The target was small ribosomal subunit protein bS6 from Thermus thermophilus.

Target sequence: MRRYEVNIVLNPNLDQSQLALEKEIIQRALENYGARVEKVEELGLRRLAYPIAKDPQGYFLWYQVEMPEDRVNDLARELRIRDNVRRVMVVKSQEPFLANA

Starting nanobody (VHH), numbered sequentially along the chain: QVQLVESGGGLVQPGGSLRLSCAASGFASLPGYVRYMGWFRQAPGQGLEAVAAINTNSGSTYYADSVKGRFTISRDNSKNTLYLQMNSLRAEDTAVYYCAAQALIIGYEPTPEFYWGQGTLVTVSS

Predicted starting complex, target first:
């Protein structure tokens, strides 16, 4: 078990019911892969450095989880299946800021 | 344009306290988000030392062993301001203290990008 930050960029054009569905699917996938969700931040619409699927923005979700290290790649692959999921980026929650200085 | 401006440095006697502030601006214009904010220091003739950091989403904090129990990092989300409360100051804490931020920039591949303030001098002497 290690702590991870799961960054998800969704289609920026979802209505509230579509967004709620995607969030529910994400939560179920996290549970199925043994992730314990410690915190969720809905960051909302943010600009992208380059457009994804011709959109200059994305809808950002952030999850702090503890999960089995050997399930992380499969989780990321599962999350990417949905057409409305534009990016999935999983990073370790260790102190990379302090280590990289 | 991201800017970080430190304040609160000065001269203090050993055992004293100081509170450093870092006013941050321009984060909303980033193509991504700020993942960490923190404090680094450089003593005369020494390399750069990481002091403390906070994850801006989780609120998790990290401290160098040399400052644990004496320094406290915190944020005021409403003012976009980072703080370092420094207690029980020692001569070896004398340094220029820098506010820093690590952003995750979202493009074809996510990349980290670092931003630095100009520094504020802390002198601890009798």
């Amino acid at each position: 078990m290690r702590r991870y930050e799961v960054n998800i960029v969704l289609n920026p054009n979802l209505d509230q019911s579509q967004l709620a569905l995607e969030k529910e699917i994400i939560q179920r996938a996290l549970e199925n892969y043994g992730a314990r969700v410690e915190k969720v931040e809905e960051l909302g619409l943010r600009r992208l450095a380059y457009p994804i699927a011709k959109d200059p923005q994305g809808y950002f979700l952030w999850y702090q989880v503890e999960m089995p290290e050997d399930r992380v790649n499969d989780l990321a692959r599962e999350l990417r299946i949905r057409d409305n999921v534009r990016r999935v980026m999983v990073v370790k929650s260790q102190e990379p800021f302090l280590a990289n200085a | 344009q991201v800017q970080l401006v430190e304040s609160g440095g000065g001269l203090v006697q050993p055992g004293g306290s100081l509170r450093l502030s870092c006013a941050a601006s321009g984060f909303a214009s980033l193509p991504g988000y700020v993942r960490y904010m923190g404090w680094f220091r450089q003593a005369p003739g020494q390399g750069l030392e990481a002091v403390a950091a906070i994850n801006t989403n989780s609120g998790s904090t990290y401290y160098a062993d040399s400052v644990k129990g004496r320094f406290t990092i915190s944020r005021d989300n409403s003012k976009n301001t980072l703080y370092l409360q420094m207690n029980s100051l020692r001569a070896e804490d004398t340094a220029v203290y820098y506010c820093a931020a690590q952003a995750l920039i979202i493009g074809y591949e996510p990349t980290p990008e670092f931003y630095w303030g100009q520094g504020t001098l802390v002198t601890v002497s009798s």

All structures and changes in binding described here came from prediction, and none was measured.

## Mutant 1: I106→Y

With I106→Y in CDR3, predicted affinity fell. The isoleucine had rested against a hydrophobic patch made of the target's L48, F60 and M89, while its backbone hydrogen-bonded to that of target A49. The mutant could not be placed reliably on the target, so its contacts were unknown. A bulky ring ending in a polar hydroxyl may have suited this patch poorly. The starting design remained the incumbent.

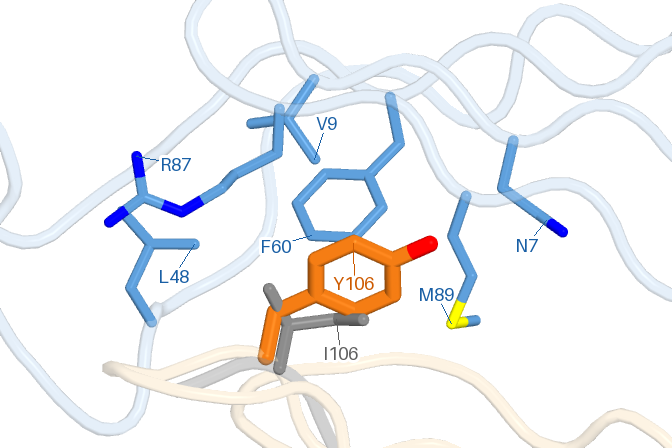
I106→Y near target L48, F60 and M89, with the old side chain in gray, the new one in orange and target residues in blue. These views use one predicted model apiece and draw its polar contacts as dashes; the text counts only contacts that most of the models share.

## Mutant 2: N57→L

The CDR2 mutation N57→L was predicted to strengthen binding. The asparagine had touched target E41 and W62 and made a backbone hydrogen bond to target K39. Leucine kept all of that and also reached target L43. Being similar in size but nonpolar, it probably made a better partner for the hydrophobic surfaces of L43 and W62. This mutant became the incumbent.

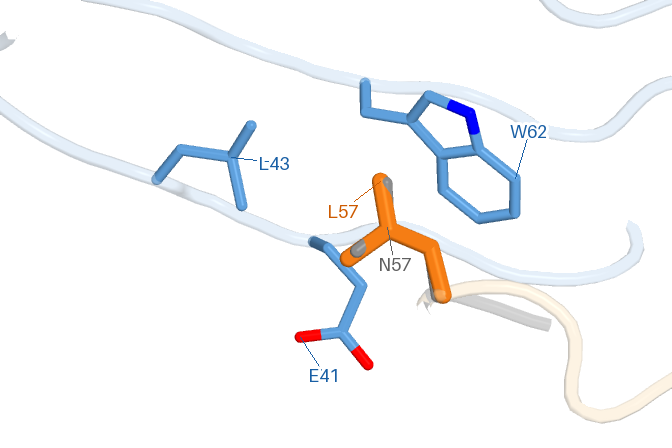
N57→L beside target E41, L43 and W62.

## Mutant 3: Y108→W

Y108→W in CDR3 probably weakened the modelled interaction, and it was not kept. Both rings lay against target Y50, so the larger one found no new partner. Elsewhere, binder Y33 and A53 gained contacts with target W62 and L98, respectively, while binder S29 lost its backbone hydrogen bond to target R47. These mixed changes offered no clear explanation.

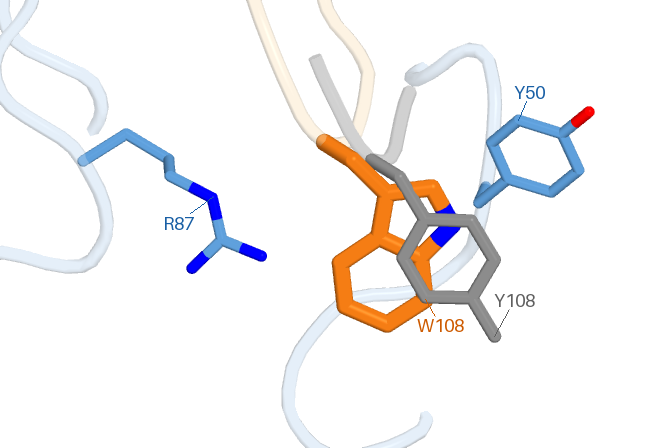
Y108→W with target Y50 and R87.

## Mutant 4: P31→E

Predicted affinity fell sharply with P31→E in CDR1, leaving the incumbent in place. The proline had nestled against target L48 and A49, and no trustworthy binding arrangement emerged for the glutamate. Proline restricts the backbone and offers a compact nonpolar ring, so the swap may have both loosened the loop and put a charge against a hydrophobic surface.

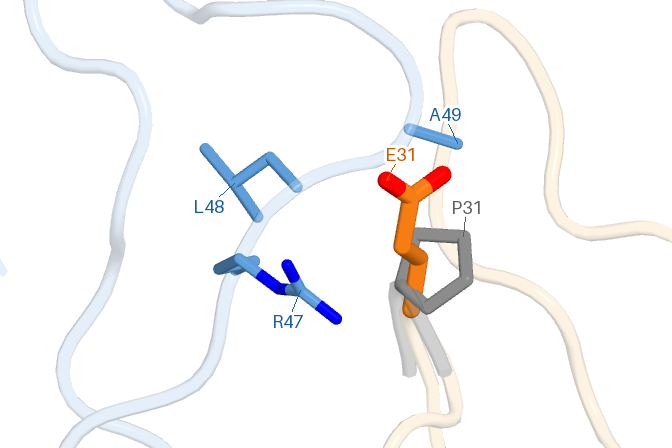
P31→E alongside target R47, L48 and A49.

## Mutant 5: Y108→E

Y108→E left predicted affinity about where it was. The tyrosine's contact with target Y50 gave way to a salt bridge with target R87, and binder R35 and Y62 picked up contacts with target Q94 and P96. The position apparently could use either neighbor, with the charge pair roughly making up for the lost ring contact. The incumbent kept its tyrosine.

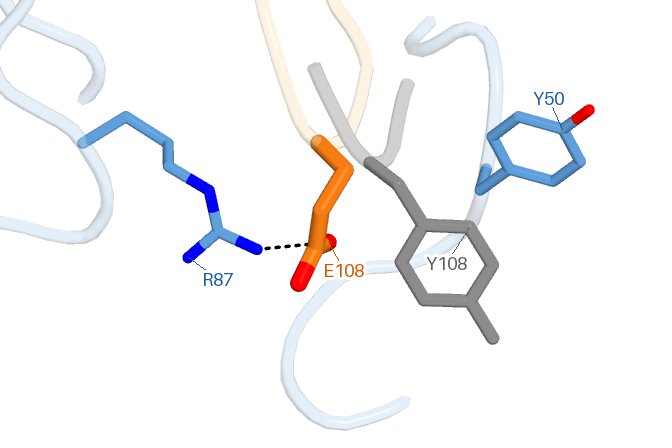
Y108→E next to target Y50 and R87.

## Mutant 6: I106→F

The modelled interaction was essentially unchanged by I106→F, which was not adopted. Phenylalanine preserved the backbone bond to target A49 and the contact with F60, but traded target M89 for N7 and V9. Among other shifts, binder L104 took up contact with M89, and binder S29 lost its bond to target R47. Since an aromatic ring was tolerated, tyrosine's earlier problem was probably its hydroxyl.

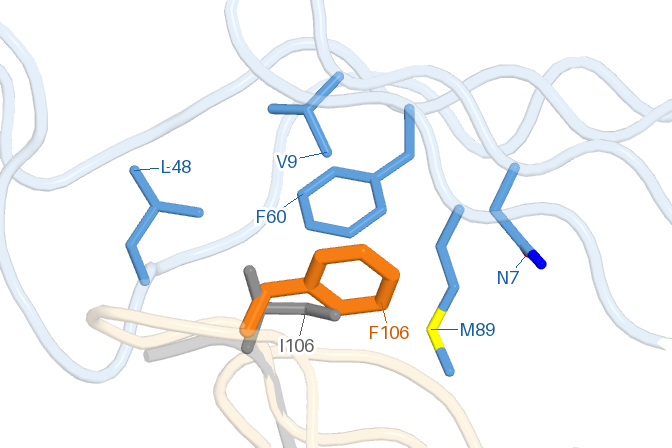
I106→F among target N7, V9, L48, F60 and M89.

## Mutant 7: T56→V

T56→V in CDR2 was predicted to diminish binding and was dropped. Neither residue touched the target consistently, but their neighbors were affected: binder L57 lost target E41 and L43, and binder S58 lost target W62. New contacts elsewhere evidently did not compensate. Valine has nearly threonine's shape without the hydroxyl, so that group may have helped hold the loop in position.

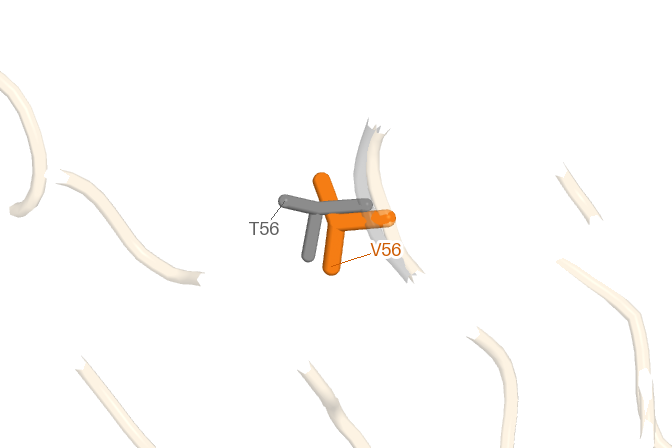
T56→V, with no target residue close enough to be drawn.

## Mutant 8: Y62→H + I105→L

Combining Y62→H in CDR2 with I105→L in CDR3 made the modelled interaction weaker. Histidine kept the tyrosine's contact with target E95, which binder Y36 and A53 now also reached. Leucine lost the isoleucine's faint contact with target A49, and the adjacent binder I106 came away from target M89. A shift in CDR3 was one possible cause, but the two mutations could not be judged separately. Neither was carried forward.

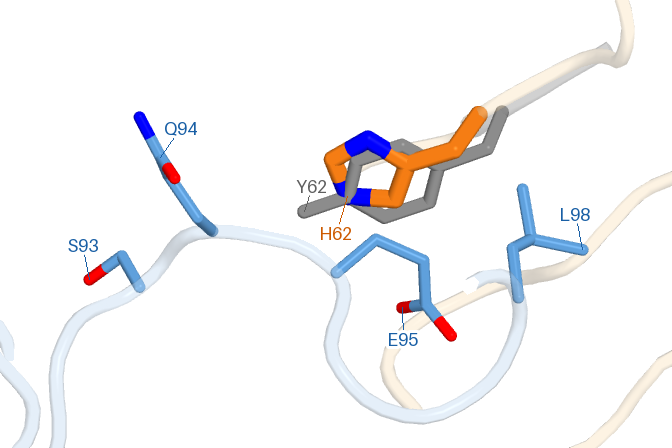
Y62→H near target S93, Q94, E95 and L98.

## Mutant 9: Y108→P + P112→F

With the CDR3 pair Y108→P + P112→F, predicted affinity rose. The new proline at 108 still met target Y50. The old proline at 112 had made no lasting contact, whereas phenylalanine reached target V91. Binder L104 also settled against target N7 and M89, and binder I106 exchanged M89 for target V9.

The loop seemed to cover the nonpolar surface of the target's strands more fully, perhaps helped by the relocated proline. Neither mutation could be credited alone, and both entered the new incumbent alongside N57→L.

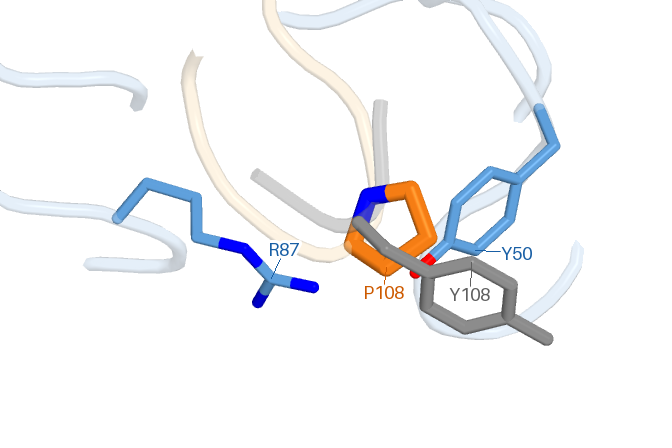
Y108→P beside target Y50 and R87.

## Mutant 10: R35→Y

R35→Y in CDR1 was predicted to weaken binding. Arginine had formed a salt bridge with target E5 and a hydrogen bond to the backbone of target K92. Tyrosine hydrogen-bonded to E5 and lay against both it and target V91, while binder Y36 rearranged its hydrogen bonds. A neutral hydroxyl was probably a poor substitute for a positive charge facing the glutamate. The arginine stayed.

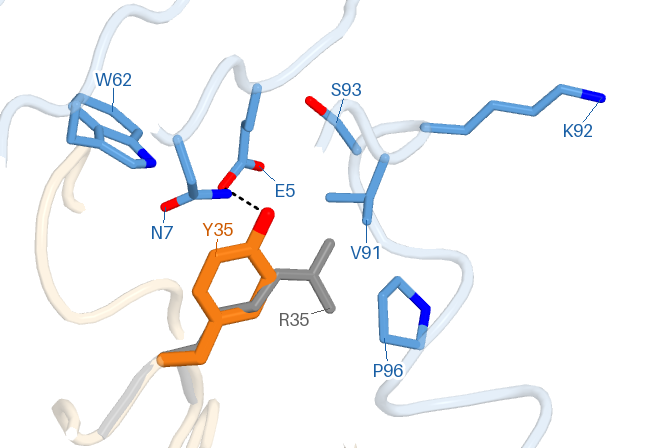
R35→Y with target residues including E5, V91 and K92.

## Mutant 11: N55→R

The modelled interaction became much weaker with N55→R in CDR2, so the incumbent stood. Asparagine had hydrogen-bonded to target E5. Arginine made no salt bridge there and bonded to the backbone of target Q94 instead, while binder R35 and Y36 lost their bonds to the target backbone at K92 and S93. The side chain was likely too long for this spot, even with a charge complementary to E5.

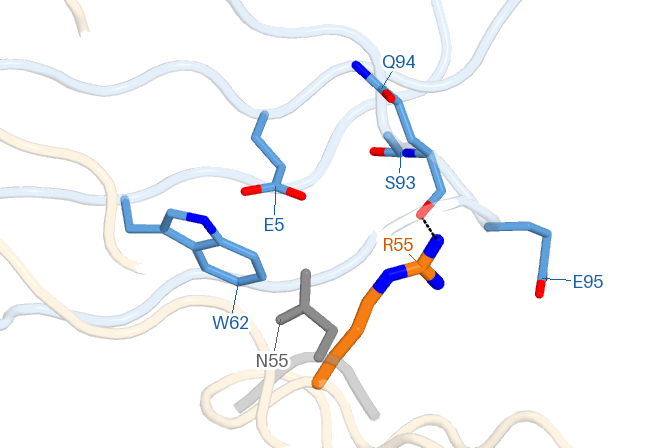
N55→R near target E5, W62, S93, Q94 and E95.

## Mutant 12: I106→R

I106→R caused a steep fall in predicted affinity and was discarded. In the incumbent, isoleucine sat against target V9, L48 and F60, with its backbone bonded to target A49. The mutant gave no dependable model of the complex. Burying a charge among nonpolar groups is costly, an explanation that also fitted the earlier preference for phenylalanine over the more polar tyrosine.

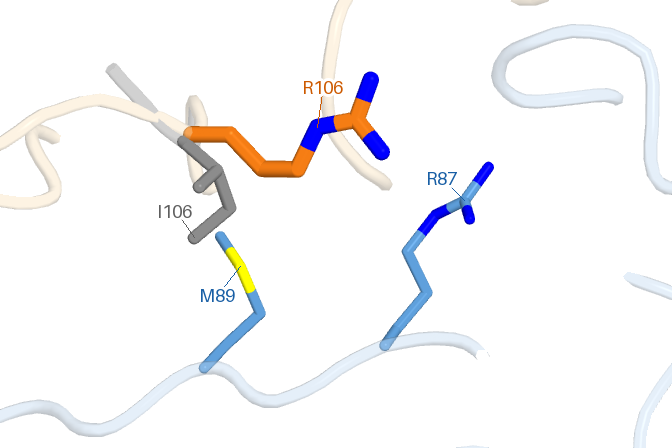
I106→R with target R87 and M89, the old binder laid onto the new pose.

## Mutant 13: L104→H + F112→L

Together, L104→H + F112→L in CDR3 were predicted to diminish binding greatly. Leucine at 104 had rested on target N7 and M89, whereas histidine only grazed N7 and V91. At 112, the smaller leucine lost phenylalanine's hold on target V91. Binder I106 shifted from target V9 back to M89, and binder R35 and Y36 lost hydrogen bonds to the target backbone. Thinner hydrophobic contact probably mattered, though each mutation's share was unknown. Both were rejected.

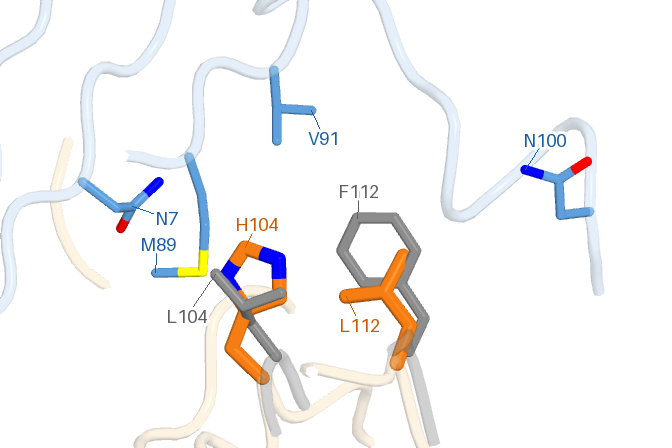
L104→H + F112→L with target N7, M89, V91 and N100.

## Mutant 14: G32→D

Predicted affinity fell with G32→D in CDR1. Aspartate retained glycine's backbone hydrogen bond to target R46, added bonds to the backbone of target R47 and A49, and touched target F60. However, binder P31 and I106 both lost target L48. Stripping water from a carboxylate and disturbing those nonpolar contacts may have cost more than the new bonds returned. The incumbent kept its glycine.

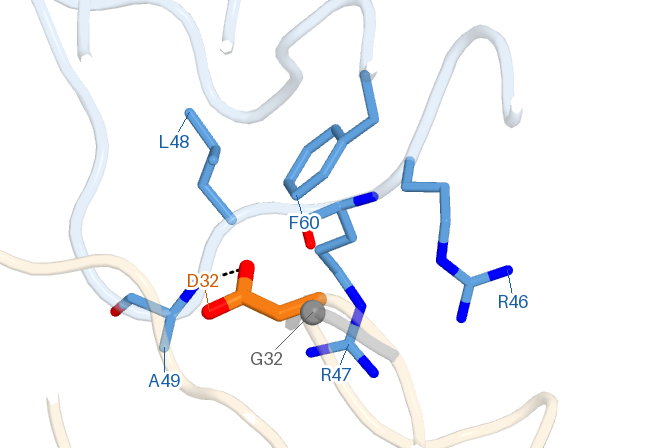
G32→D among target R46, R47, L48, A49 and F60.

## Mutant 15: G107→V + P108→F

G107→V + P108→F in CDR3 made no appreciable difference to predicted binding. Glycine had only brushed target A49, Y50 and R87, and valine made fuller contact with the first two. Position 108 gave up Y50 and formed a backbone hydrogen bond to R87. The loop appeared to redistribute its contacts, and additions at binder R35 and Y62 brought no evident benefit. The pair was not retained.

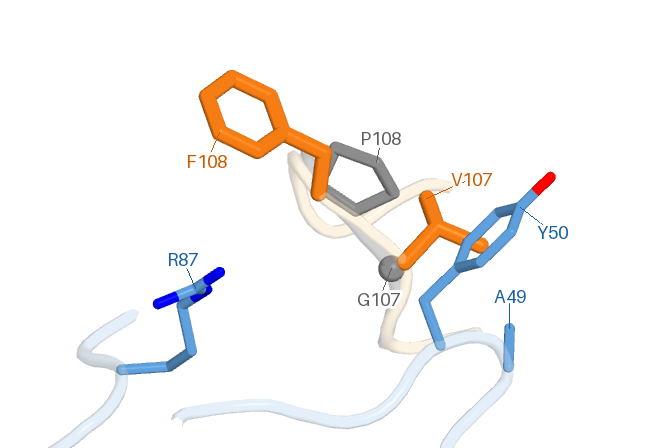
G107→V + P108→F beside target A49, Y50 and R87.

## Mutant 16: I105→V

I105→V in CDR3 was predicted to boost binding, and it joined the incumbent. Both side chains only skimmed target A49, so their own contacts did not explain the gain. The visible difference was a new backbone hydrogen bond from binder P108 to target R87. Valine is smaller than isoleucine but keeps its branching next to the backbone, which the leucine in mutant 8 lacked. That may have let the loop settle more favorably.

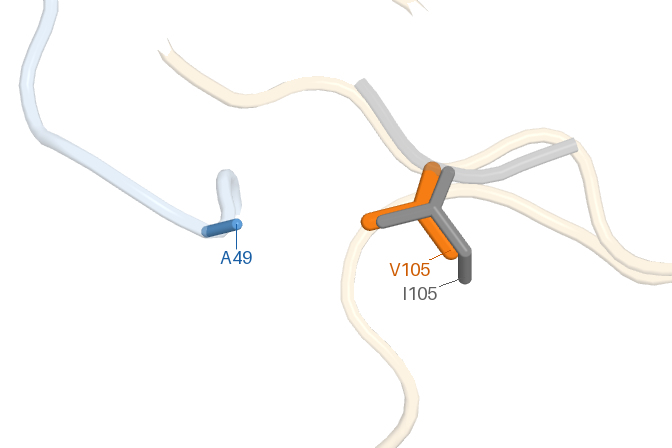
I105→V next to target A49.

## Mutant 17: R35→K + I106→S

After R35→K + I106→S, the modelled interaction was far weaker. Lysine preserved the salt bridge with target E5 and added a bond to the backbone of target S93. Serine kept the backbone bond to target A49 and touched F60 and M89, but lost target V9 and L48. Binder F112 also lost target M89. The small polar residue at 106 was the likelier cause, although lysine was never tested alone. Neither mutation was kept.

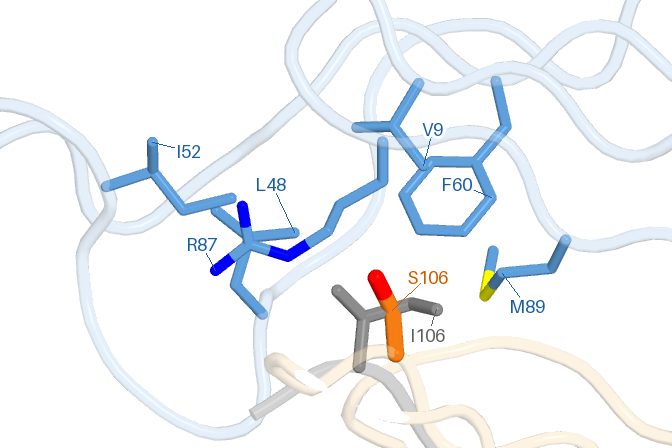
I106→S with target residues including V9, L48, F60 and M89.

## Mutant 18: T111→R + F114→H

Predicted affinity held roughly steady with T111→R + F114→H in CDR3. Threonine had no regular partner, and arginine came only into glancing contact with target A49. Histidine kept phenylalanine's contact with target N100 and added target F97. Binder I106 gained target R87 and M89, but binder L104 and F112 lost M89 and binder P108 lost its bond to R87. Gains and losses seemed to cancel, and the incumbent stayed.

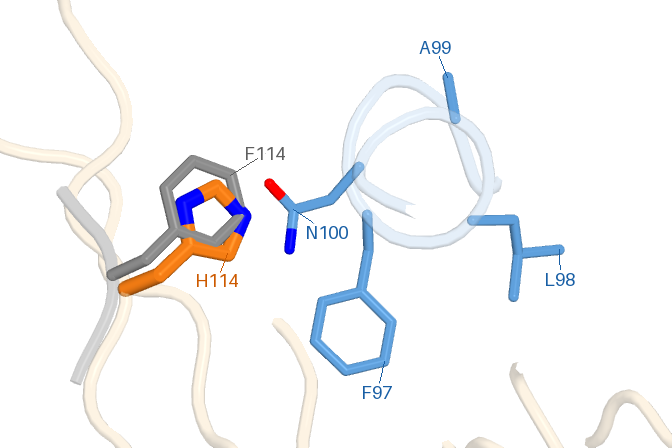
F114→H near target F97, L98, A99 and N100.

## The resulting design

The best design was mutant 16, carrying N57→L + I105→V + Y108→P + P112→F. Its predicted binding was far stronger than that of the starting nanobody, with moderate confidence in the modelled interface.

Final sequence: QVQLVESGGGLVQPGGSLRLSCAASGFASLPGYVRYMGWFRQAPGQGLEAVAAINTLSGSTYYADSVKGRFTISRDNSKNTLYLQMNSLRAEDTAVYYCAAQALVIGPEPTFEFYWGQGTLVTVSS

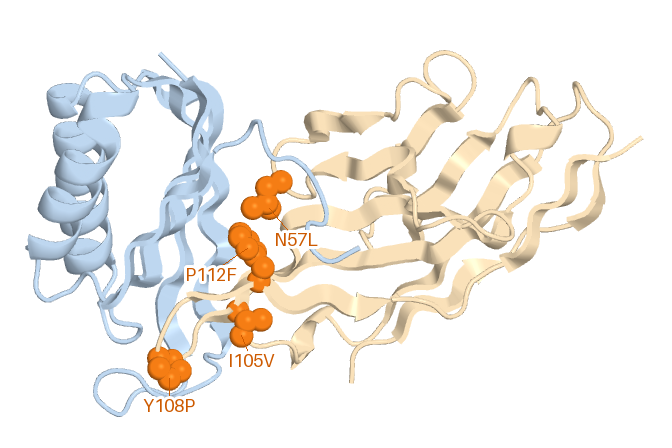
The whole final complex, with the target in pale blue, the binder in pale orange and the side chains that differ from the start as orange spheres.

## What this target wanted

The predictions favored a CDR3 that laid nonpolar side chains across the target: binder L104 on N7 and M89, binder I106 on V9, L48 and F60, and binder F112 on M89 and V91. Phenylalanine served about as well at 106, while the evidence for 104 and 112 came only from paired mutations. Valine was preferred at 105. Position 108, near target Y50 and R87, was more permissive, although tryptophan was probably unfavorable.

In the other loops, the predictions favored leucine at binder 57 against target L43 and W62, and both a positive charge at binder 35 and a short hydrogen-bonding residue at 55 facing target E5. They also favored keeping binder P31, G32 and T56, possibly for loop shape. Binder Y33 on target L43 and F60, and binder Y36 and F40 on target F97, contributed aromatic contacts but were never varied.

By these predictions, the things to avoid were polar or charged groups at 106, acidic residues at 31 and 32, a long arginine at 55, and loss of the salt bridge at 35. Extra contacts alone did not reliably raise predicted affinity, particularly when they displaced existing hydrophobic contacts or a charge pair.